Researcher: The target is a putative acyltransferase from Bacillota: MELKAKFFDELTSREIYEILRARYLIFKVEQKIDYCDFDDIDFRSLHIFLESDRSVKAYLRAFFKDSDKQTVQVGRVLTMEHGAGHGRRLIEEGIRLIQEKLNPDIIYLESQKHAVGFYEKFGFAVVSEEFIEAGIPHIEMVLKVR

The starting antibody Fv, numbered sequentially along each chain, is: VH: QVQLVQSGAEVKKPGSSVKVSCKASGGTYSSLSVSWVRQAPGQGLEWMGWIIAVIELTNYAQKFQGRVIITADESSNTAYMELNSLKSEDTAVYYCAKMALRLLHIPSGELDFYLAIWGQGTMVTVSS VL: DIVLTQTPLSLPVSLGDQASISCRSSQSVVSSDGTINLHWYLQKPGQSPKLLIYKVSNRFSGVPDRFSGSGSGTDFTLKISRVEAEDLGVYFCSQVDQSSTLTFGAGTKLELK

Predicted complex (target, then binder):
Amino acid sequence: MELKAKFFDELTSREIYEILRARYLIFKVEQKIDYCDFDDIDFRSLHIFLESDRSVKAYLRAFFKDSDKQTVQVGRVLTMEHGAGHGRRLIEEGIRLIQEKLNPDIIYLESQKHAVGFYEKFGFAVVSEEFIEAGIPHIEMVLKVR
Amino acid sequence: QVQLVQSGAEVKKPGSSVKVSCKASGGTYSSLSVSWVRQAPGQGLEWMGWIIAVIELTNYAQKFQGRVIITADESSNTAYMELNSLKSEDTAVYYCAKMALRLLHIPSGELDFYLAIWGQGTMVTVSS
Amino acid sequence: DIVLTQTPLSLPVSLGDQASISCRSSQSVVSSDGTINLHWYLQKPGQSPKLLIYKVSNRFSGVPDRFSGSGSGTDFTLKISRVEAEDLGVYFCSQVDQSSTLTFGAGTKLELK
């Protein structure tokens, strides 16, 4: 099982397809999110994913939140096999790769409310009030890396 | 569920400084993010500044810029407000309040917030 | 700086009356994400302020439904449908501007006639 980190233009056609398959199966099929998953942010994102047998097992994307390039936002976090340790590996290795390739001061994410405890294990801290996105409760979390 | 407990009343001479503490307890899995607000006797509320401890970001009301220092200690879940060069006009009750916030821009410090939970207040009297 | 003007400054009532308190801002209180940053607090005698209404019309936890907030543009209103003794005190509106600074209105004292 290999962890890859690629900017959009570095992805192969197969990798793009398998990333989009994983996002569709998790967000549209499993979570029933009705909004369009495509938002053009993918073109400027670092894509970080665990791959086995040409299949995506865990994934996130990382992109600069603002033009000053001090804050990286993480989104589209998923695992295909819940409870298999893939999420832990994705986030641990993902933080290191984000620091190496994007060098932010702060990593930011909008956690689904039920996942807050998972991100806290990696040093993320809740900073915001709860809000609704795509019909699901979310909360903002931050990790200061520099 | 969250409670904010502030340090006790203080009597100070003009020209001195005061440091008020604000400890958060109960249900505190979130980062410490507080505002400081004061109220002179018989007067309204006056916002002094805020801190978002986890990202080490502060913002101060223009009136207090240069005289107020807001800090936090994440390990003890305690925020502090220090006001320097005290005058008799600084006699007030000083409140800390936990912010319910949304981050809009980082590090510019643009956020929406309101003051969800308030401490009990700390009376500071400045007299010669 | 944004100025919040509350009217009236003093509002004498009888218990059971309807009460209405106005807050007018000198500028827009809408943030970059479209949120309207207008909030209401009550300070009862001898107590710390407490949040009543956030973002114009949302009642905070434990706030009775006789309290309602409304408004748009620069004009905002807090209403109490039937005043009770525990509603007496000073009501403050507040706003947060695009520099993330908070200001309060001067307050409206709700008191018995």

Modeller: All structures and outcomes here are computed predictions, not measurements.

Researcher: Heavy Leu101 rests against target Val127 and Ser128 and forms a backbone hydrogen bond with Glu129. How does affinity compare with Leu101 to Ile?

Modeller: Predicted affinity is lower. The bond survives, but the packing goes, and heavy Ile106 loses its backbone bonds to the target. Branching nearer the backbone probably fits poorly here.

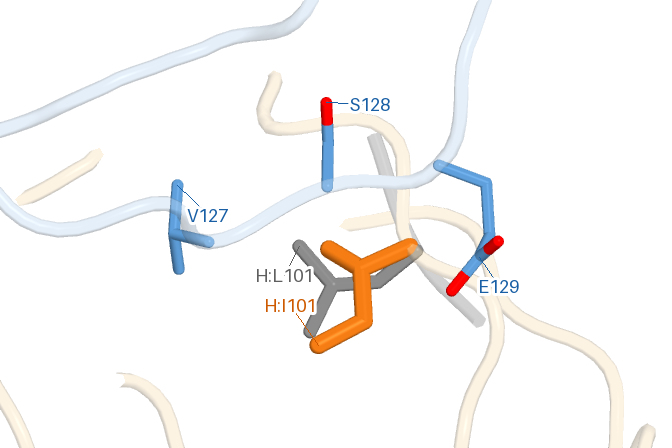
Heavy Leu101 to Ile near target Val127, Ser128 and Glu129, with the old side chain gray, the new orange and the target's residues blue. Here and below, any dashes link polar atoms that lie close in one sampled model; the description keeps to bonds found in a majority of the models.

Researcher: Heavy Arg102 lies against target Glu129 and Phe131 and forms a salt bridge with Glu140. True or false: Arg102 to Thr weakens binding.

Modeller: True, it is predicted to bind far less well, with no reliable pose. Threonine presumably lacks the reach and charge for this acidic patch.

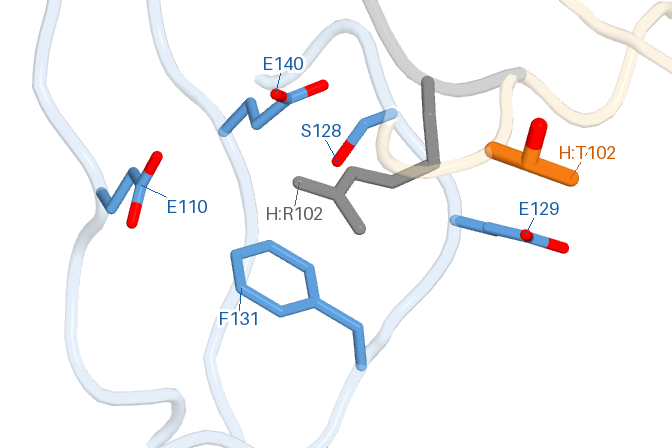
Heavy Arg102 to Thr, overlaid on the template's pose, near target Glu129, Phe131 and Glu140.

Researcher: Heavy Glu56 forms a salt bridge with target Lys144. Is the complex more or less stable with Glu56 to Tyr?

Modeller: Less stable, as modelled. Tyrosine finds no lasting partner, and contacts shift elsewhere. The bulky ring may be hard to accommodate.

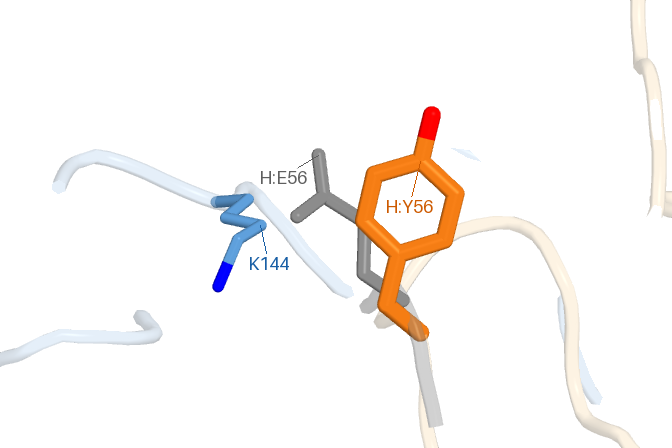
Heavy Glu56 to Tyr near target Lys144.

Researcher: What verdict would you give heavy Thr28 to Glu, Ser30 to Asn and Ser31 to Asn, with light Thr35 to Ile? Both serines touch target Val126, Ser31 through a backbone bond; neither threonine has a steady contact.

Modeller: Favourable: predicted binding rises, and this mutant becomes the template. Glu28 pairs with target Lys113, despite nearby Glu130. Asn31 packs against Val126, while Asn30 and Ile35 make no steady contact. The new salt bridge may help, but no mutation can be credited separately.

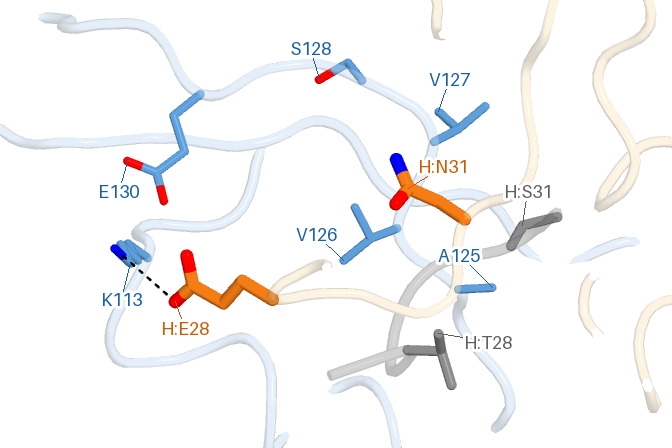
Heavy Ser31 to Asn and Thr28 to Glu near target Lys113, Val126 and Glu130.

Researcher: Suppose heavy Asn31, now against target Val126, becomes Asp. What happens?

Modeller: Little change is predicted, and the template stays. The similarly shaped aspartate keeps that contact, so shape may matter more than charge.

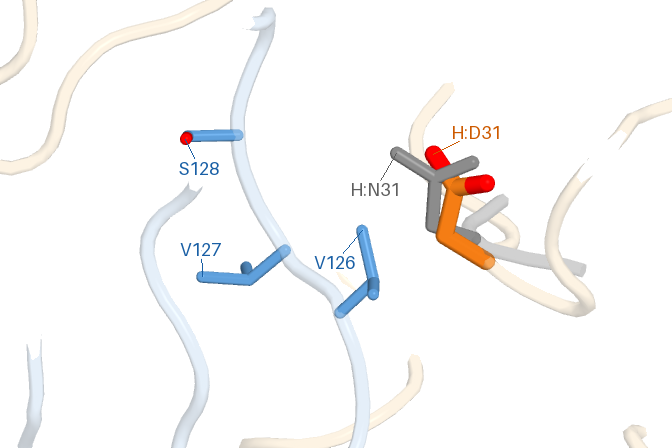
Heavy Asn31 to Asp near target Val126, Val127 and Ser128.

Researcher: Imagine heavy Asn31 to Phe, Ile106 to Ser and Tyr114 to Lys, plus light Lys55 to Tyr. Asn31 touches target Val126, Ile106 meets Thr71 and Tyr108, and the other two bond to Glu129. How does affinity compare?

Modeller: Predicted affinity is far lower. Phe31 adds target Val127 and Lys114 pairs with Glu129, which Tyr55 only grazes. Ser106 touches Asp66 and Thr71 but loses Tyr108, while neighbouring His105 and Pro107 lose packing. A loosened heavy CDR3 loop is one possible cause.

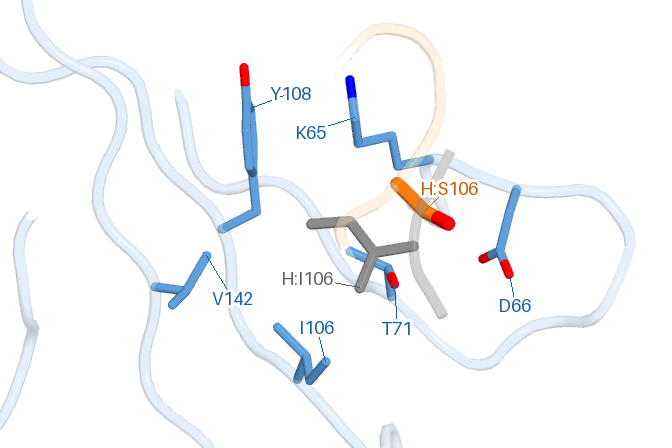
Heavy Ile106 to Ser near target Asp66, Thr71 and Tyr108.

Researcher: Heavy Ile55 sits against target Ile106 and Val142. True or false: Ile55 to Leu weakens binding.

Modeller: False, it is predicted to bind better and becomes the template. Its partners are unchanged, so the contacts don't explain the gain; leucine may simply fit this hydrophobic patch more comfortably.

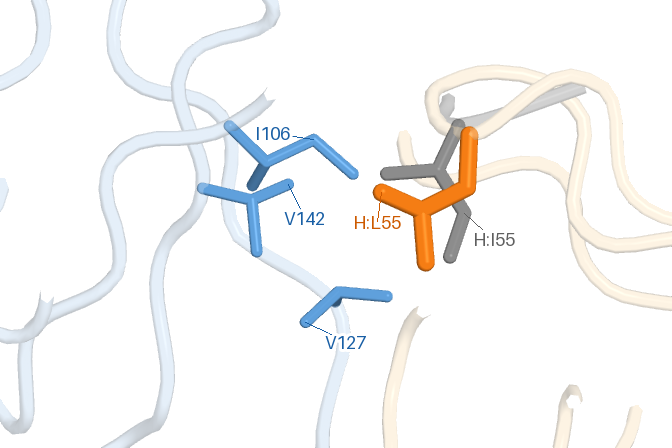
Heavy Ile55 to Leu near target Ile106, Val127 and Val142.

Researcher: Light Lys55 forms a salt bridge with target Glu129. Is the complex more or less stable with Lys55 to Tyr alone?

Modeller: About equally stable in the prediction, so lysine stays. Tyrosine loses the contact, but the bridge seems dispensable, perhaps because the heavy chain also holds Glu129.

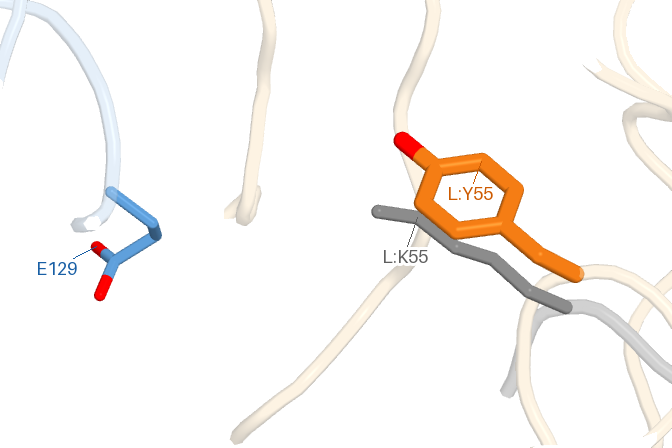
Light Lys55 to Tyr near target Glu129.

Researcher: What is your verdict on heavy Asn31 to Gly, Leu55 to Ser, Arg102 to Ser and Leu103 to Arg? On the target, Asn31 touches Val126, Leu55 meets Ile106 and Val142, Arg102 pairs with Glu140, and Leu103 packs against Tyr108 and Val127.

Modeller: Strongly unfavourable for predicted binding, and no dependable pose emerges. Losing Arg102 could suffice, judging by the threonine mutant, though both hydrophobic leucines go too.

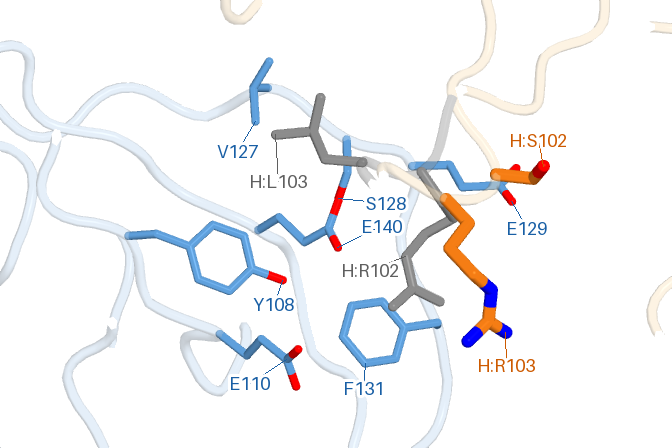
Heavy Leu103 to Arg and Arg102 to Ser, overlaid on the template's pose, near target Tyr108, Val127 and Glu140.

Researcher: Suppose we introduce heavy Asn31 to Ser and His105 to Ser, with light Ile35 to Thr and Leu102 to Ile. Asn31 touches target Val126, His105 packs against Asp66 and bonds to Asp68, and neither light residue makes steady contact. What happens?

Modeller: Binding is expected to weaken greatly. Ser31 keeps Val126 and bonds to its backbone, and the light residues remain uninvolved. Ser105 loses Asp68 and just brushes Asp66, making it the likeliest cause, though it isn't isolated.

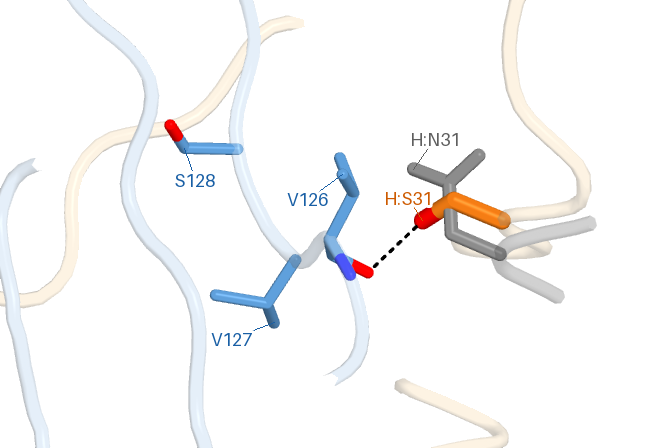
Heavy Asn31 to Ser near target Val126, Val127 and Ser128.

Researcher: Imagine heavy Tyr29 to His, Ala100 to Gly, Leu101 to Arg and Leu104 to Phe. On the target, Tyr29 covers Val116, Val126 and Ile139, Ala100 and Leu101 meet the Val127 to Glu129 stretch, and Leu104's backbone bonds to Lys65. How does affinity compare?

Modeller: Predicted affinity is much lower, with no trustworthy pose. More polar residues at 29 and 101 may spoil hydrophobic packing, but the blame can't be divided.

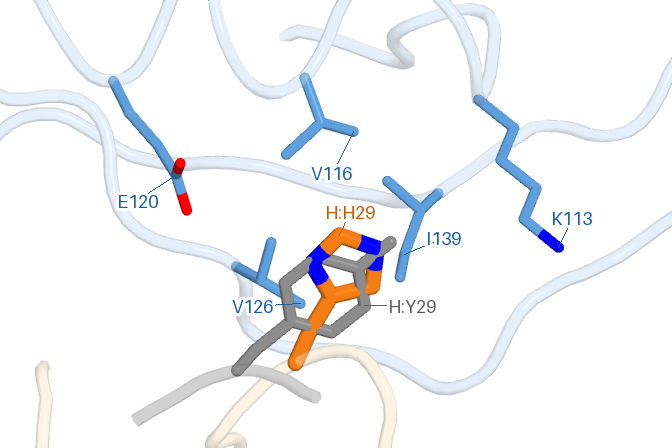
Heavy Tyr29 to His, overlaid on the template's pose, near target Val116, Val126 and Ile139.

Researcher: True or false: heavy Tyr29 to Asn alone, at that same hydrophobic patch, weakens binding.

Modeller: True, it is predicted to bind less well. Asparagine only skims target Glu120 and Val126, and is probably too small and polar to replace the ring.

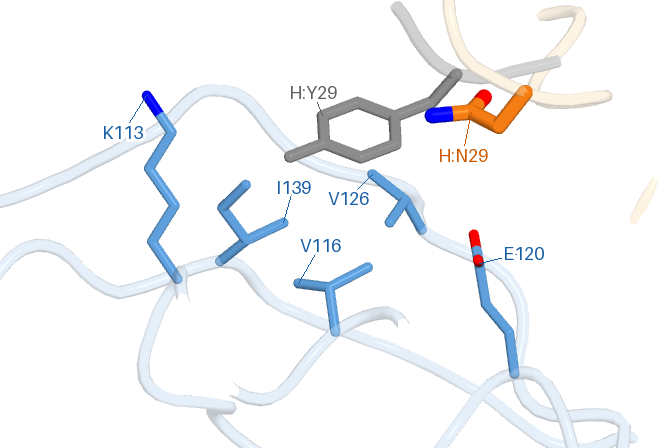
Heavy Tyr29 to Asn near target Val116, Glu120, Val126 and Ile139.

Researcher: Heavy Glu56 still pairs with target Lys144. Is the complex more or less stable with Glu56 to Gly?

Modeller: Computed stability is about the same, and the template stays. The bridge disappears, as does heavy Leu55's contact with target Ile106. That suggests tyrosine's earlier penalty comes from its bulk rather than the missing charge.

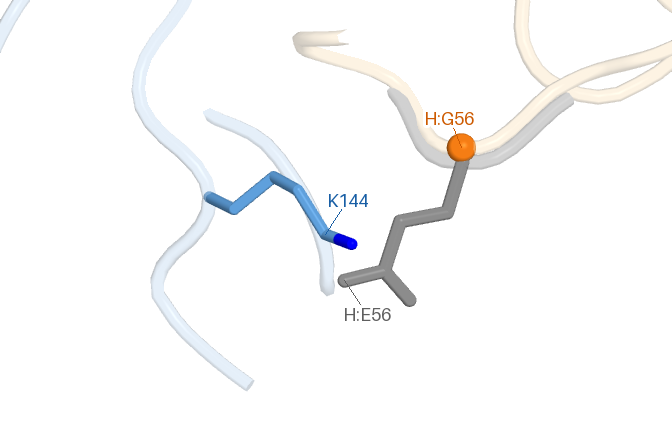
Heavy Glu56 to Gly near target Lys144.

Researcher: What verdict goes to heavy Ala100 to Asn, Leu101 to Ile, Arg102 to Tyr and His105 to Arg? The first three line target Glu129, Arg102 also pairs with Glu140, and His105 holds Asp66 and Asp68.

Modeller: Very unfavourable: predicted binding falls sharply, and the pose is uncertain. Ile101 is already harmful alone, and tyrosine cannot replace Arg102's salt bridge, so both probably contribute.

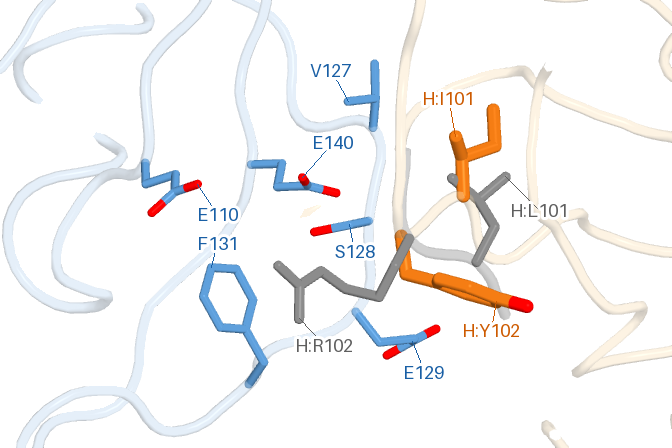
Heavy Arg102 to Tyr and Leu101 to Ile near target Val127, Glu129 and Glu140.

Researcher: Which design is best overall?

Modeller: The template carrying heavy Glu28, Asn30, Asn31 and Leu55 with light Ile35. It is predicted to bind far better than the start, in a confidently modelled pose: VH: QVQLVQSGAEVKKPGSSVKVSCKASGGEYNNLSVSWVRQAPGQGLEWMGWIIAVLELTNYAQKFQGRVIITADESSNTAYMELNSLKSEDTAVYYCAKMALRLLHIPSGELDFYLAIWGQGTMVTVSS VL: DIVLTQTPLSLPVSLGDQASISCRSSQSVVSSDGIINLHWYLQKPGQSPKLLIYKVSNRFSGVPDRFSGSGSGTDFTLKISRVEAEDLGVYFCSQVDQSSTLTFGAGTKLELK

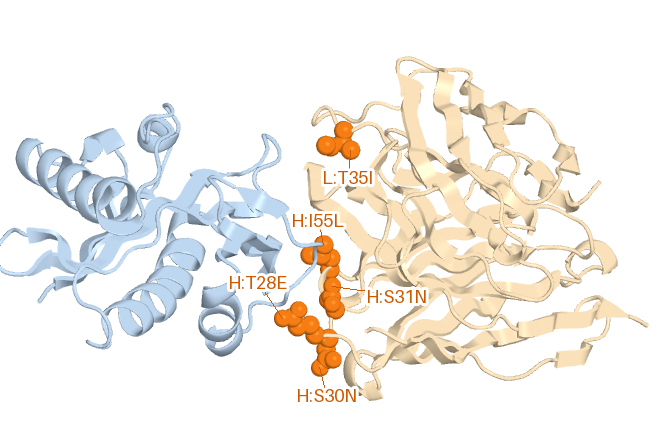
The final complex, with the target pale blue, the binder pale orange and side chains differing from the start as orange spheres.

Researcher: What does this target want from a binder?

Modeller: The predictions favor an intact heavy CDR3: leucine at 101 along target Val127 to Glu129, and long, positive Arg102 against Glu140. Heavy Leu103, His105 and Ile106 look worth keeping, and Glu28 beside target Lys113 may help, though these change only in combinations. Two hydrophobic patches prefer heavy Tyr29, over target Val116, Val126 and Ile139, and heavy Leu55, against target Ile106 and Val142.

Heavy 31 accepts Asn or Asp, and the salt bridges from heavy Glu56 and light Lys55 each appear optional. On the heavy chain, avoid a small polar residue at 29, a bulky ring at 56, isoleucine at 101 and losing the arginine at 102.